Antibody substitutions against a Leptospiraceae L-2-amino-thiazoline-4-carboxylic acid hydrolase

The antibody Fv covers a patchwork on this hydrolase: loops rich in arginine and lysine, beside strands that mix acidic and hydrophobic side chains. All structures and binding changes here are a model's predictions, not experimental observations.

Target: MKEGKSEKPIRQLEEIEKEEIRDLLNAGWMTHDAMWFSHCVAEFGIEQTNRINRAAVRSMAAIEAKRIKKLLGMRTVESYDEIRHFVTTGFGLIRGSFMRFEFDFPGDNLFVWNVPRCFAHDGVKRLGQIERYECGIVERIIGWFEALGIGYSIDPAPNGCLMHRQGKCEMIIRLQAS

Starting design: VH: EVQLQESGPSLVKPSQTLSLTCSVTGDSGEDDELSWIRKFPGNKLEYMGYINDGDETYYHPSLKSRISITRDTSKNQYYLQLNSVTTEDTATYYCARSNLKYWGQGTSVTVSS VL: DIVLTQSPATLSVTPGDSVSLSCRASQSIGLFFHWYQQKSHESPRLLIKYATARVSGIPSRFSGSGSGTDFTLSINSVETEDFGMYFCQQSRQFPETFGGGTKLEIK

A model of the two together, with the target as the first chain:
């Protein structure tokens, strides 16, 4: 097993831990997504890019939810406990160390989504587009719920970027769980 | 476990700047916002402002011209400065984290000549 | 600013009594509402988040209810360690605001 020595020479593949490989792949995917978004803004402007991005995230989320459901062996995702397991495990599968999401299942069919620092907010702000950005990040979790047939309502409405408008990105989602 | 400790002077003269430090220790997980709250004599609480982990600050409108919240990530310390204090700024000052889940012990500050 | 009005200002009770504390918001805040306890010489302690969700480690005799503008903290069978100040807080809109507090004291 690998020891953390700073003078070790070039590493071989078998010396790379699974967690390091997962983080590299997640970073690669997110870098591609950010660059794709950036180039779309340059070609089409923020308004068209918002629409394309939200549609893409929604479509991806629907496919992703079905894959995760199958991977977890879950026949149904309908009860509050099942939804909690799916979301908790699902984020554990896809989250890179740079993704700073927090969520909570406090009971009473509530799901609280909290993002203390959003790299999409920071990235879009660096592009000078944050004022007109429409959030694509929340579309992923909404897409999961819709693909699983889970009814929901969300407060506040996720118009624009809540981090930019309010300095906090926090949403309460009431689930119609069985 | 996240722990918060306020430190600074207990006595400040009117017109001076009140400077407080909040030291954060323990594993809170991800980076988080840091809030300052004060409790006046008579048990009235006022949310003063916060800084998020992108260094954006949000201040109570009544304090906006006099308040500054900053941080030093290398020390995991957060700082409150309140300029031009008056006796009305006499209070117990708290820092809090994780949507006001974790609070420091508080530090009592008296503004008096 | 959203004003939170707590009532009553003081509740004098005997251990074993059940009580309700009220907090009313000047406009709808949905479920962005929280209850805190502060005992003498201690910092505030979060009891209930999002109106109804008891924080881990808080005794089951504490419960919260309400949404929108009217909120209630209930303590079933008050114990001697429950005496102190209770504050409500809204997090819907900056600046976050607190109620004026309810003092729970021994009769």
């Amino acid at each position: 097993m690998k020891e953390g020595k700073s003078e070790k020479p070039i590493r071989q593949l078998e010396e790379i831990e699974k967690e390091e490989i997962r983080d590299l792949l997640n970073a690669g995917w997110m870098t591609h997504d950010a660059m794709w978004f950036s180039h779309c803004v340059a070609e089409f402007g923020i308004e068209q890019t918002n629409r394309i991005n939200r549609a893409a995230v929604r479509s991806m989320a629907a496919i992703e939810a079905k894959r995760i459901k199958k991977l977890l062996g879950m026949r149904t995702v309908e009860s509050y406990d099942e939804i909690r397991h799916f979301v908790t495990t699902g984020f554990g599968l896809i989250r890179g160390s740079f993704m700073r999401f927090e969520f909570d299942f406090p009971g009473d069919n509530l799901f609280v989504w909290n993002v203390p620092r959003c790299f999409a907010h920071d990235g879009v702000k660096r592009l000078g587009q944050i004022e007109r950005y429409e959030c694509g990040i929340v579309e992923r979790i909404i897409g999961w719920f819709e693909a699983l047939g889970i009814g929901y309502s969300i407060d506040p409405a996720p118009n624009g970027c809540l981090m930019h408008r309010q300095g906090k990105c926090e949403m309460i989602i009431r689930l119609q769980a069985s | 476990e996240v722990q918060l400790q306020e430190s600074g002077p207990s006595l400040v003269k009117p017109s001076q700047t009140l400077s407080l430090t909040c030291s954060v220790t323990g594993d809170s997980g991800e980076d988080d916002e840091l809030s300052w709250i004060r409790k006046f004599p008579g048990n009235k609480l006022e949310y003063m402002g916060y800084i998020n982990d992108g260094d954006e600050t949000y201040y109570h409108p009544s304090l906006k011209s006099r308040i500054s919240i900053t941080r030093d990530t290398s020390k995991n310390q957060y700082y409150l400065q309140l300029n031009s204090v008056t006796t009305e700024d006499t209070a117990t000052y708290y820092c809090a984290r994780s949507n006001l889940k974790y609070w420091g012990q508080g530090t009592s500050v008296t503004v008096s000549s | 600013d959203i004003v939170l009005t707590q009532s009553p200002a003081t509740l004098s009770v005997t251990p074993g009594d059940s009580v309700s504390l009220s907090c009313r918001a000047s406009q709808s805040i949905g479920l962005f509402f929280h209850w805190y306890q502060q005992k003498s010489h201690e910092s505030p302690r979060l009891l209930i988040k999002y109106a109804t969700a008891r924080v881990s480690g808080i005794p089951s005799r504490f419960s919260g209810s309400g949404s929108g503008t009217d909120f209630t903290l209930s303590i079933n069978s008050v114990e001697t360690e429950d005496f102190g100040m209770y504050f409500c807080q809204q997090s819907r809109q900056f600046p976050e605001t607190f109620g004026g507090g309810t003092k729970l004291e021994i009769k």

Binder residues are marked HC (heavy chain) or LC (light chain) and numbered sequentially along each chain. Unmarked residues belong to the target. Each trial is built on and compared with the running best, initially the starting design.

Trial 1. HC Asp53Arg with LC Gly30Asn is far less likely to bind, by the model, and is dropped. HC Asp53 in CDR-H2 pairs with Arg100 and touches Arg117, while LC Gly30 only grazes Asp155. The variant cannot be placed reliably, so repulsion among the arginines is only a guess.

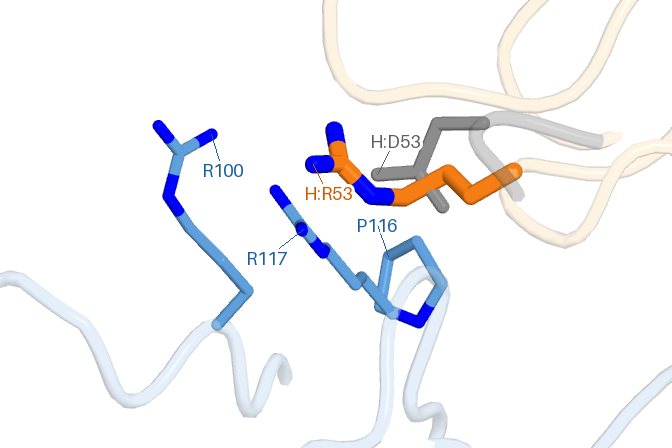
HC Asp53Arg near Arg100, Pro116 and Arg117, with the old side chain gray, the new one orange and target residues blue. Each close-up shows one of several predicted models, with close polar atoms joined by dashes; the text follows the consensus of the predictions, so the two can differ.

Trial 2. With HC Asp31Asn and LC Phe94Met, the model finds binding more likely, and both are kept. HC Asn31 in CDR-H1 gives up a salt bridge to Arg100 but still touches it. LC Met94 in CDR-L3 reaches Gly167 and Lys168, where phenylalanine had no lasting contact, perhaps because methionine bends to fit. Either substitution could be responsible.

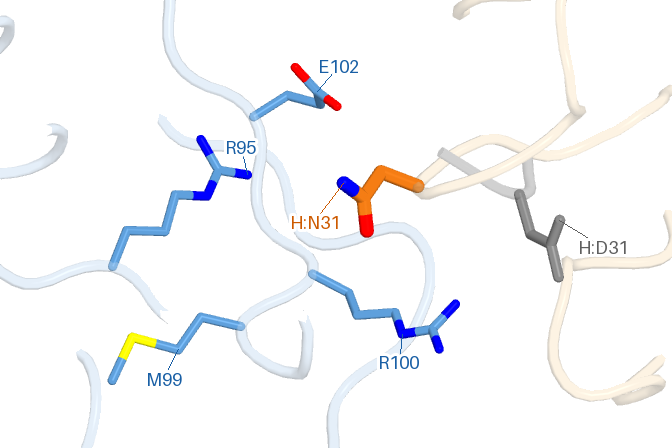
HC Asp31Asn with Arg95, Met99, Arg100 and Glu102.

Trial 3. HC Asp32Lys plus LC Thr52Ile is more likely to bind, by the model, and becomes the running best. LC Ile52 in CDR-L2 trades a hydrogen bond to Asp108 for packing against Asp108 and Leu110, a suitably hydrophobic neighbor. HC Asp32 only brushed Pro116, whereas the lysine lies against Arg100 despite their like charges. HC Asn31 also gains a hydrogen bond to Glu102.

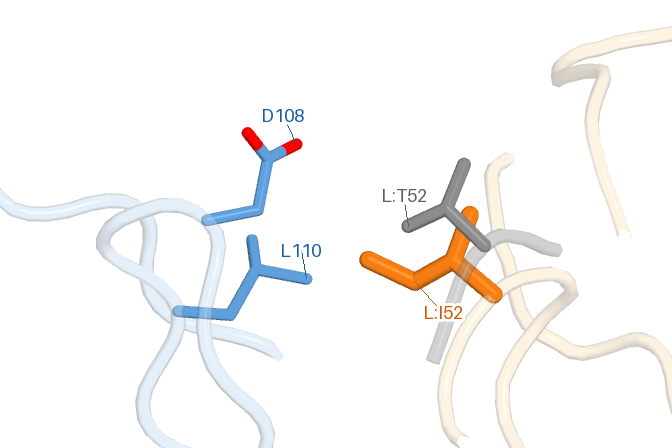
LC Thr52Ile beside Asp108 and Leu110.

Trial 4. HC Asn31Tyr and HC Asp53His make binding far less likely in the model and are discarded. The tyrosine rests on Arg100 and Arg117 but loses the Glu102 hydrogen bond. The histidine hydrogen-bonds to Asp122 and the Pro116 backbone, apparently poor compensation for the aspartate's salt bridges to Arg100 and Arg117. HC Glu30 loses its salt bridges too.

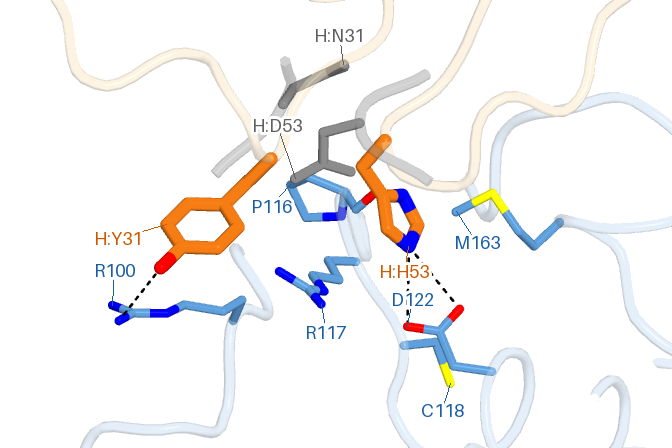
HC Asp53His and HC Asn31Tyr with Arg100, Pro116, Arg117, Asp122 and Met163, the old binder overlaid on the new pose.

Trial 5. HC Glu33Asp is less likely to bind, by the model, and is not kept. Both side chains merely skim Pro116, so direct contacts do not explain this. The shorter one may unsettle CDR-H1, since HC Glu30 loses Arg95 and HC Asn31 loses its Glu102 hydrogen bond.

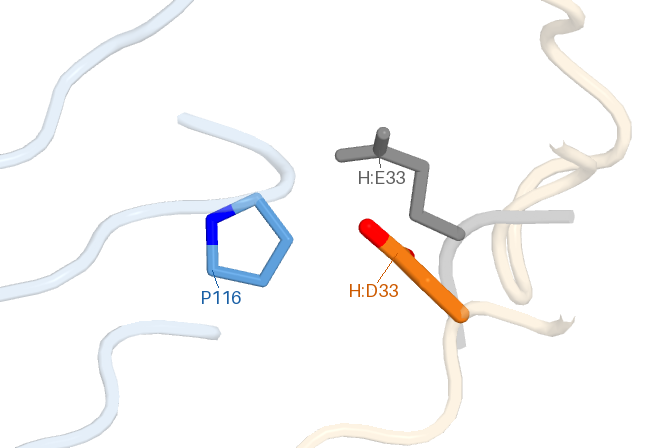
HC Glu33Asp next to Pro116.

Trial 6. The model rates HC Asn52Tyr less likely to bind, so asparagine stays. It hydrogen-bonds to the Pro116 backbone and touches Arg117. The ring instead lies against Arg100, Glu102 and Pro116, and the pose shifts, breaking HC Glu30's salt bridges. This spot seems to suit a small polar residue.

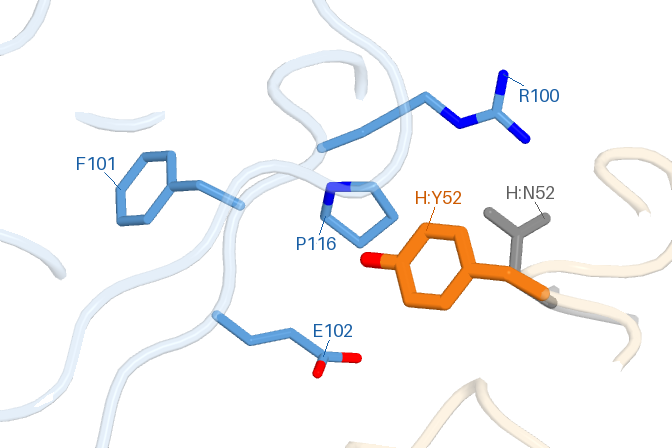
HC Asn52Tyr with Arg100, Phe101, Glu102 and Pro116, the old binder overlaid on the new pose.

Trial 7. HC Asn31Asp with LC Ile52Leu is far less likely to bind, by the model, and is set aside. The restored aspartate holds no consistent contact, plausibly repelled by Glu102, the asparagine's hydrogen-bond partner. Leucine, branched differently from isoleucine, keeps Asp108 but misses Leu110.

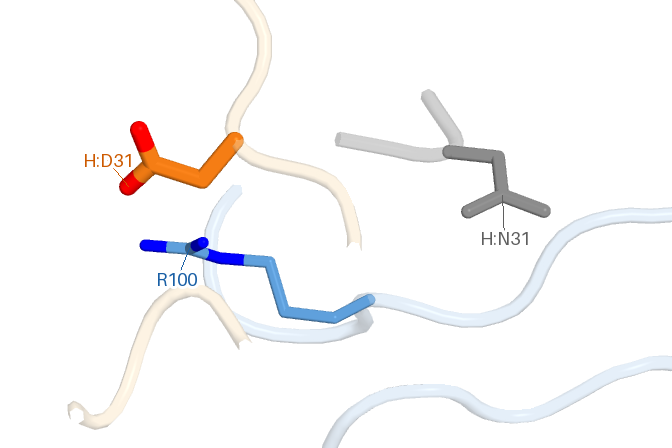
HC Asn31Asp near Arg100, the old binder overlaid on the new pose.

Trial 8. Combining HC Glu56Asp and LC Tyr50Met lowers the modelled likelihood of binding, and neither is kept. HC Asp56 in CDR-H2 retains the Lys125 salt bridge and the like charge near Asp122, but no longer reaches His121. LC Met50 in CDR-L2 still covers Val112, Glu170 and Ile172, without tyrosine's hydrogen bond to Glu170. The cost could lie with either.

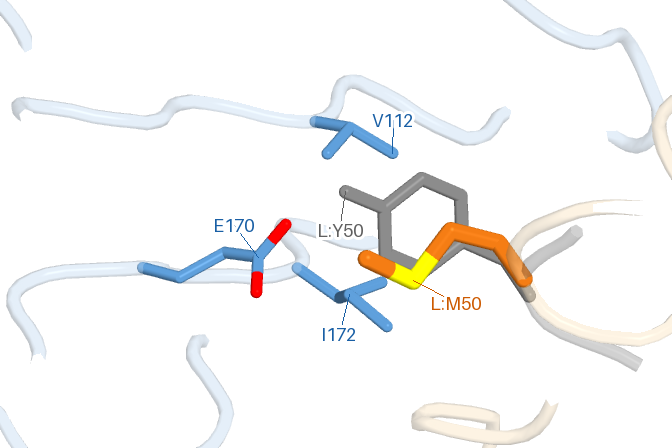
LC Tyr50Met against Val112, Glu170 and Ile172.

Trial 9. HC Tyr50Arg with LC Tyr50Val is about as likely to bind, by the model, so the running best stands. The arginine preserves the hydrogen bond to the Gly167 backbone but brings positive charge near Lys168. The smaller valine keeps Ile172 and finds Pro106, losing Val112 and Glu170. Both may be tolerated, or their effects may cancel.

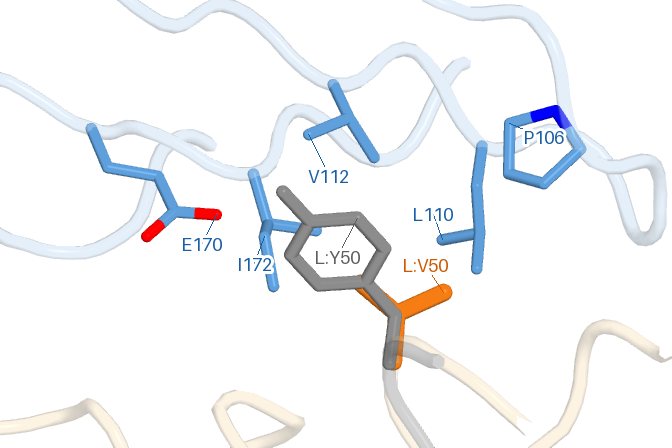
LC Tyr50Val with Pro106, Leu110, Val112, Glu170 and Ile172.

Trial 10. For HC Asp53Ser and LC Arg92Asn, the model makes binding far less likely, and both are dropped. They remove the charges that pair HC Asp53 with Arg100 and Arg117, and LC Arg92 in CDR-L3 with Asp155. That probably matters, though the new complex is too uncertain for its contacts to be read.

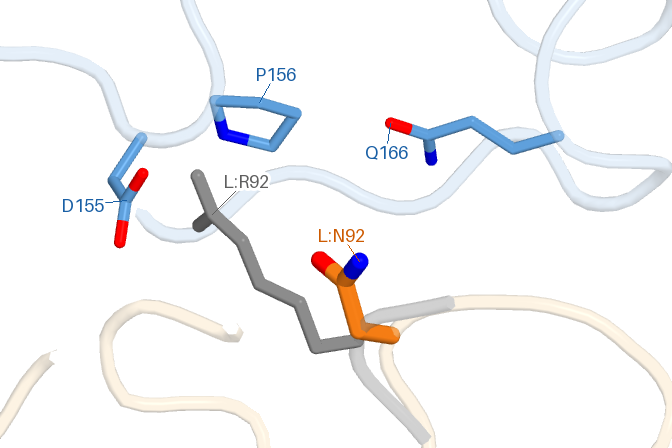
LC Arg92Asn near Asp155, Pro156 and Gln166.

Trial 11. HC Asp53Gln plus HC Glu56Leu is less likely to bind, by the model, and goes no further. Neutral glutamine forms no salt bridges and only brushes Arg100 and Pro116. Leucine exchanges His121 and Lys125 for hydrophobic contact with Met163. As in trial 4, HC Glu30's salt bridges disappear along with HC Asp53's.

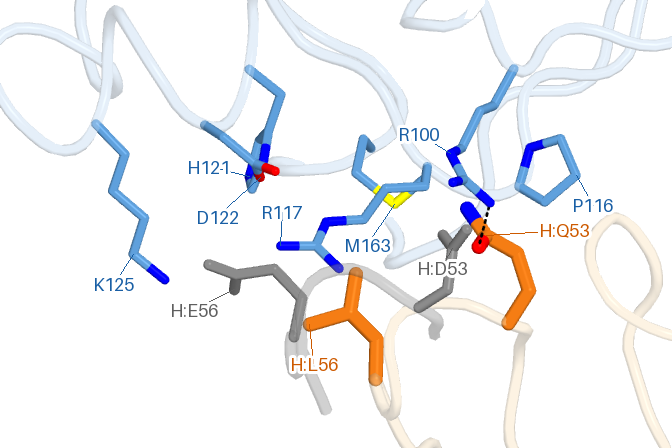
HC Glu56Leu and HC Asp53Gln with Arg100, Arg117, His121, Lys125 and Met163.

Trial 12. LC Tyr50Phe leaves the modelled likelihood of binding about the same and is not adopted. The ring still covers Val112, Glu170 and Ile172. The hydroxyl's hydrogen bond to Glu170 looks dispensable, perhaps because HC Asn99 in CDR-H3 now supplies one.

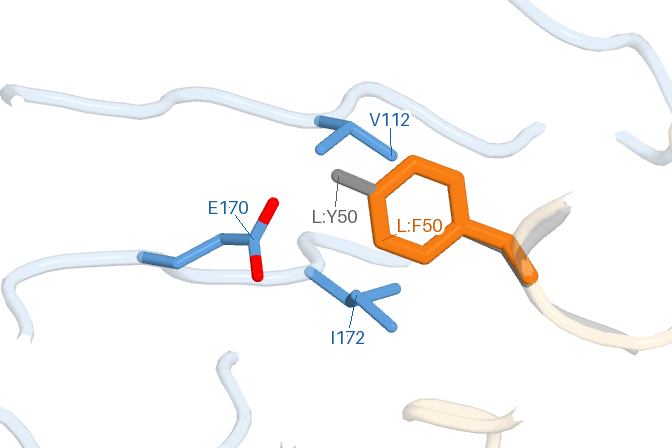
LC Tyr50Phe against Val112, Glu170 and Ile172.

Trial 13. LC Phe32Met with LC Ser91Asp is far less likely to bind, by the model, and is discarded. Methionine in CDR-L1 keeps the ring's contacts except Asp155. The aspartate retains serine's backbone hydrogen bond to Lys168 and adds a salt bridge there, but sits close to Glu170. That repulsion may outweigh the gain, though neither substitution is tested alone.

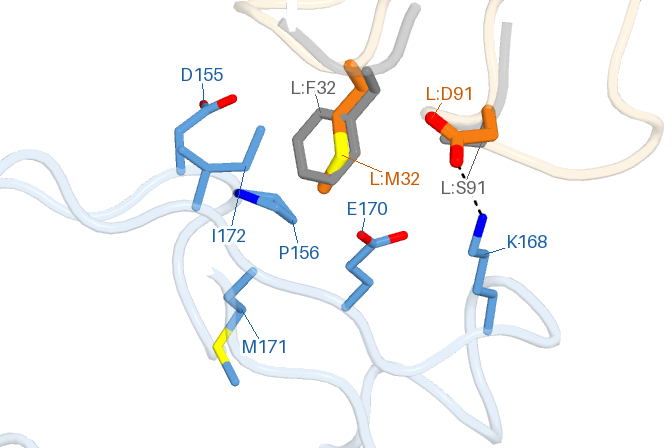
LC Phe32Met and LC Ser91Asp with Asp155, Pro156, Lys168, Glu170, Met171 and Ile172.

Trial 14. HC Glu56Thr is more likely to bind, by the model, and becomes the running best. Threonine gives up the Lys125 salt bridge and only grazes His121 and Asp122. Relief of repulsion from Asp122 is a plausible reason. Aspartate in trial 8 kept that repulsion, while leucine in trial 11 removed it but came with the loss of HC Asp53.

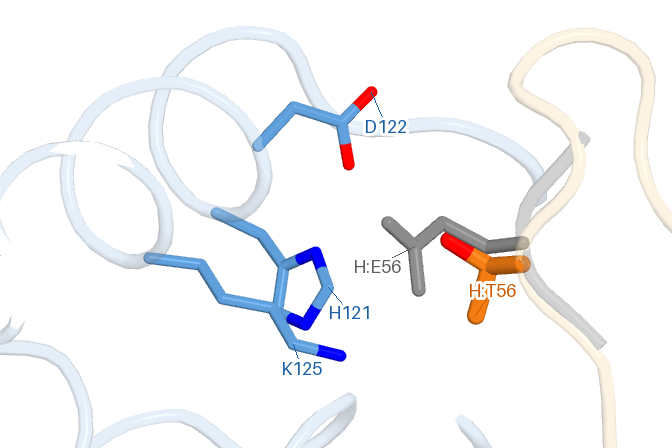
HC Glu56Thr near His121, Asp122 and Lys125.

Trial 15. With HC Glu30Gln and LC Phe32Leu, binding is about as likely in the model, and the running best stays. Glutamine still touches Arg95 but loses the salt bridges to Arg95 and Arg100. Leucine keeps only Glu170 and Ile172. New contacts from HC Asn99 to Lys168 and LC Ser91 to Glu170 may compensate.

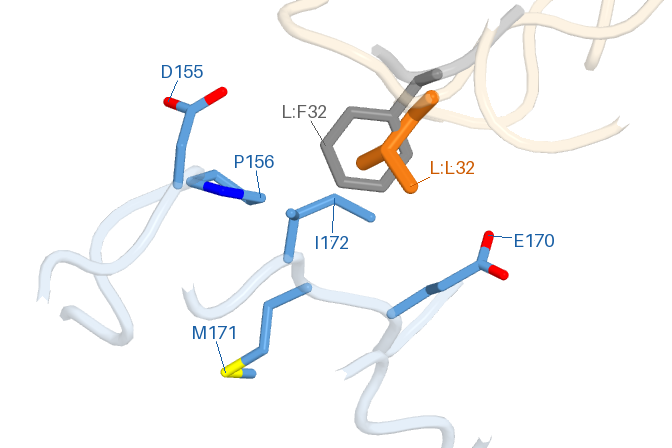
LC Phe32Leu with Asp155, Pro156, Glu170, Met171 and Ile172.

The best design overall comes from trial 14 and carries HC Asp31Asn, HC Asp32Lys, HC Glu56Thr, LC Thr52Ile and LC Phe94Met. By the model, it is far more likely to bind than the start, and its interface is confidently predicted.

Final design: VH: EVQLQESGPSLVKPSQTLSLTCSVTGDSGENKELSWIRKFPGNKLEYMGYINDGDTTYYHPSLKSRISITRDTSKNQYYLQLNSVTTEDTATYYCARSNLKYWGQGTSVTVSS VL: DIVLTQSPATLSVTPGDSVSLSCRASQSIGLFFHWYQQKSHESPRLLIKYAIARVSGIPSRFSGSGSGTDFTLSINSVETEDFGMYFCQQSRQMPETFGGGTKLEIK

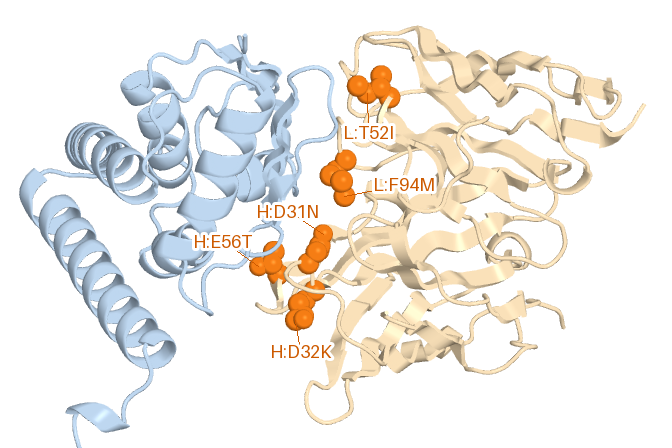
The final complex, target pale blue and binder pale orange, with side chains that differ from the start as orange spheres.

Against this target, the predictions favor aspartate at HC 53 between Arg100 and Arg117. Every replacement fares worse, though each comes with another substitution. They also favor small neutral polar residues nearby: HC Asn31 facing Glu102, HC Asn52 at the Pro116 backbone and HC Thr56 beside Asp122.

On the light chain, the favored design puts hydrophobic side chains on the strands, with LC Ile52 at Leu110 and LC Phe32 and LC Tyr50 over Ile172, while LC Met94 meets the Gly167 and Lys168 loop. LC Arg92, LC Lys49 and LC Glu96 pair with Asp155, Asp104 and Lys168, respectively. HC 30, HC 50, LC 32 and LC 50 appear to allow some variation.

The predictions argue against a bulky ring at HC 52, shortening HC Glu33, and placing acids beside Glu102, Asp122 or Glu170, even where a salt bridge is also available.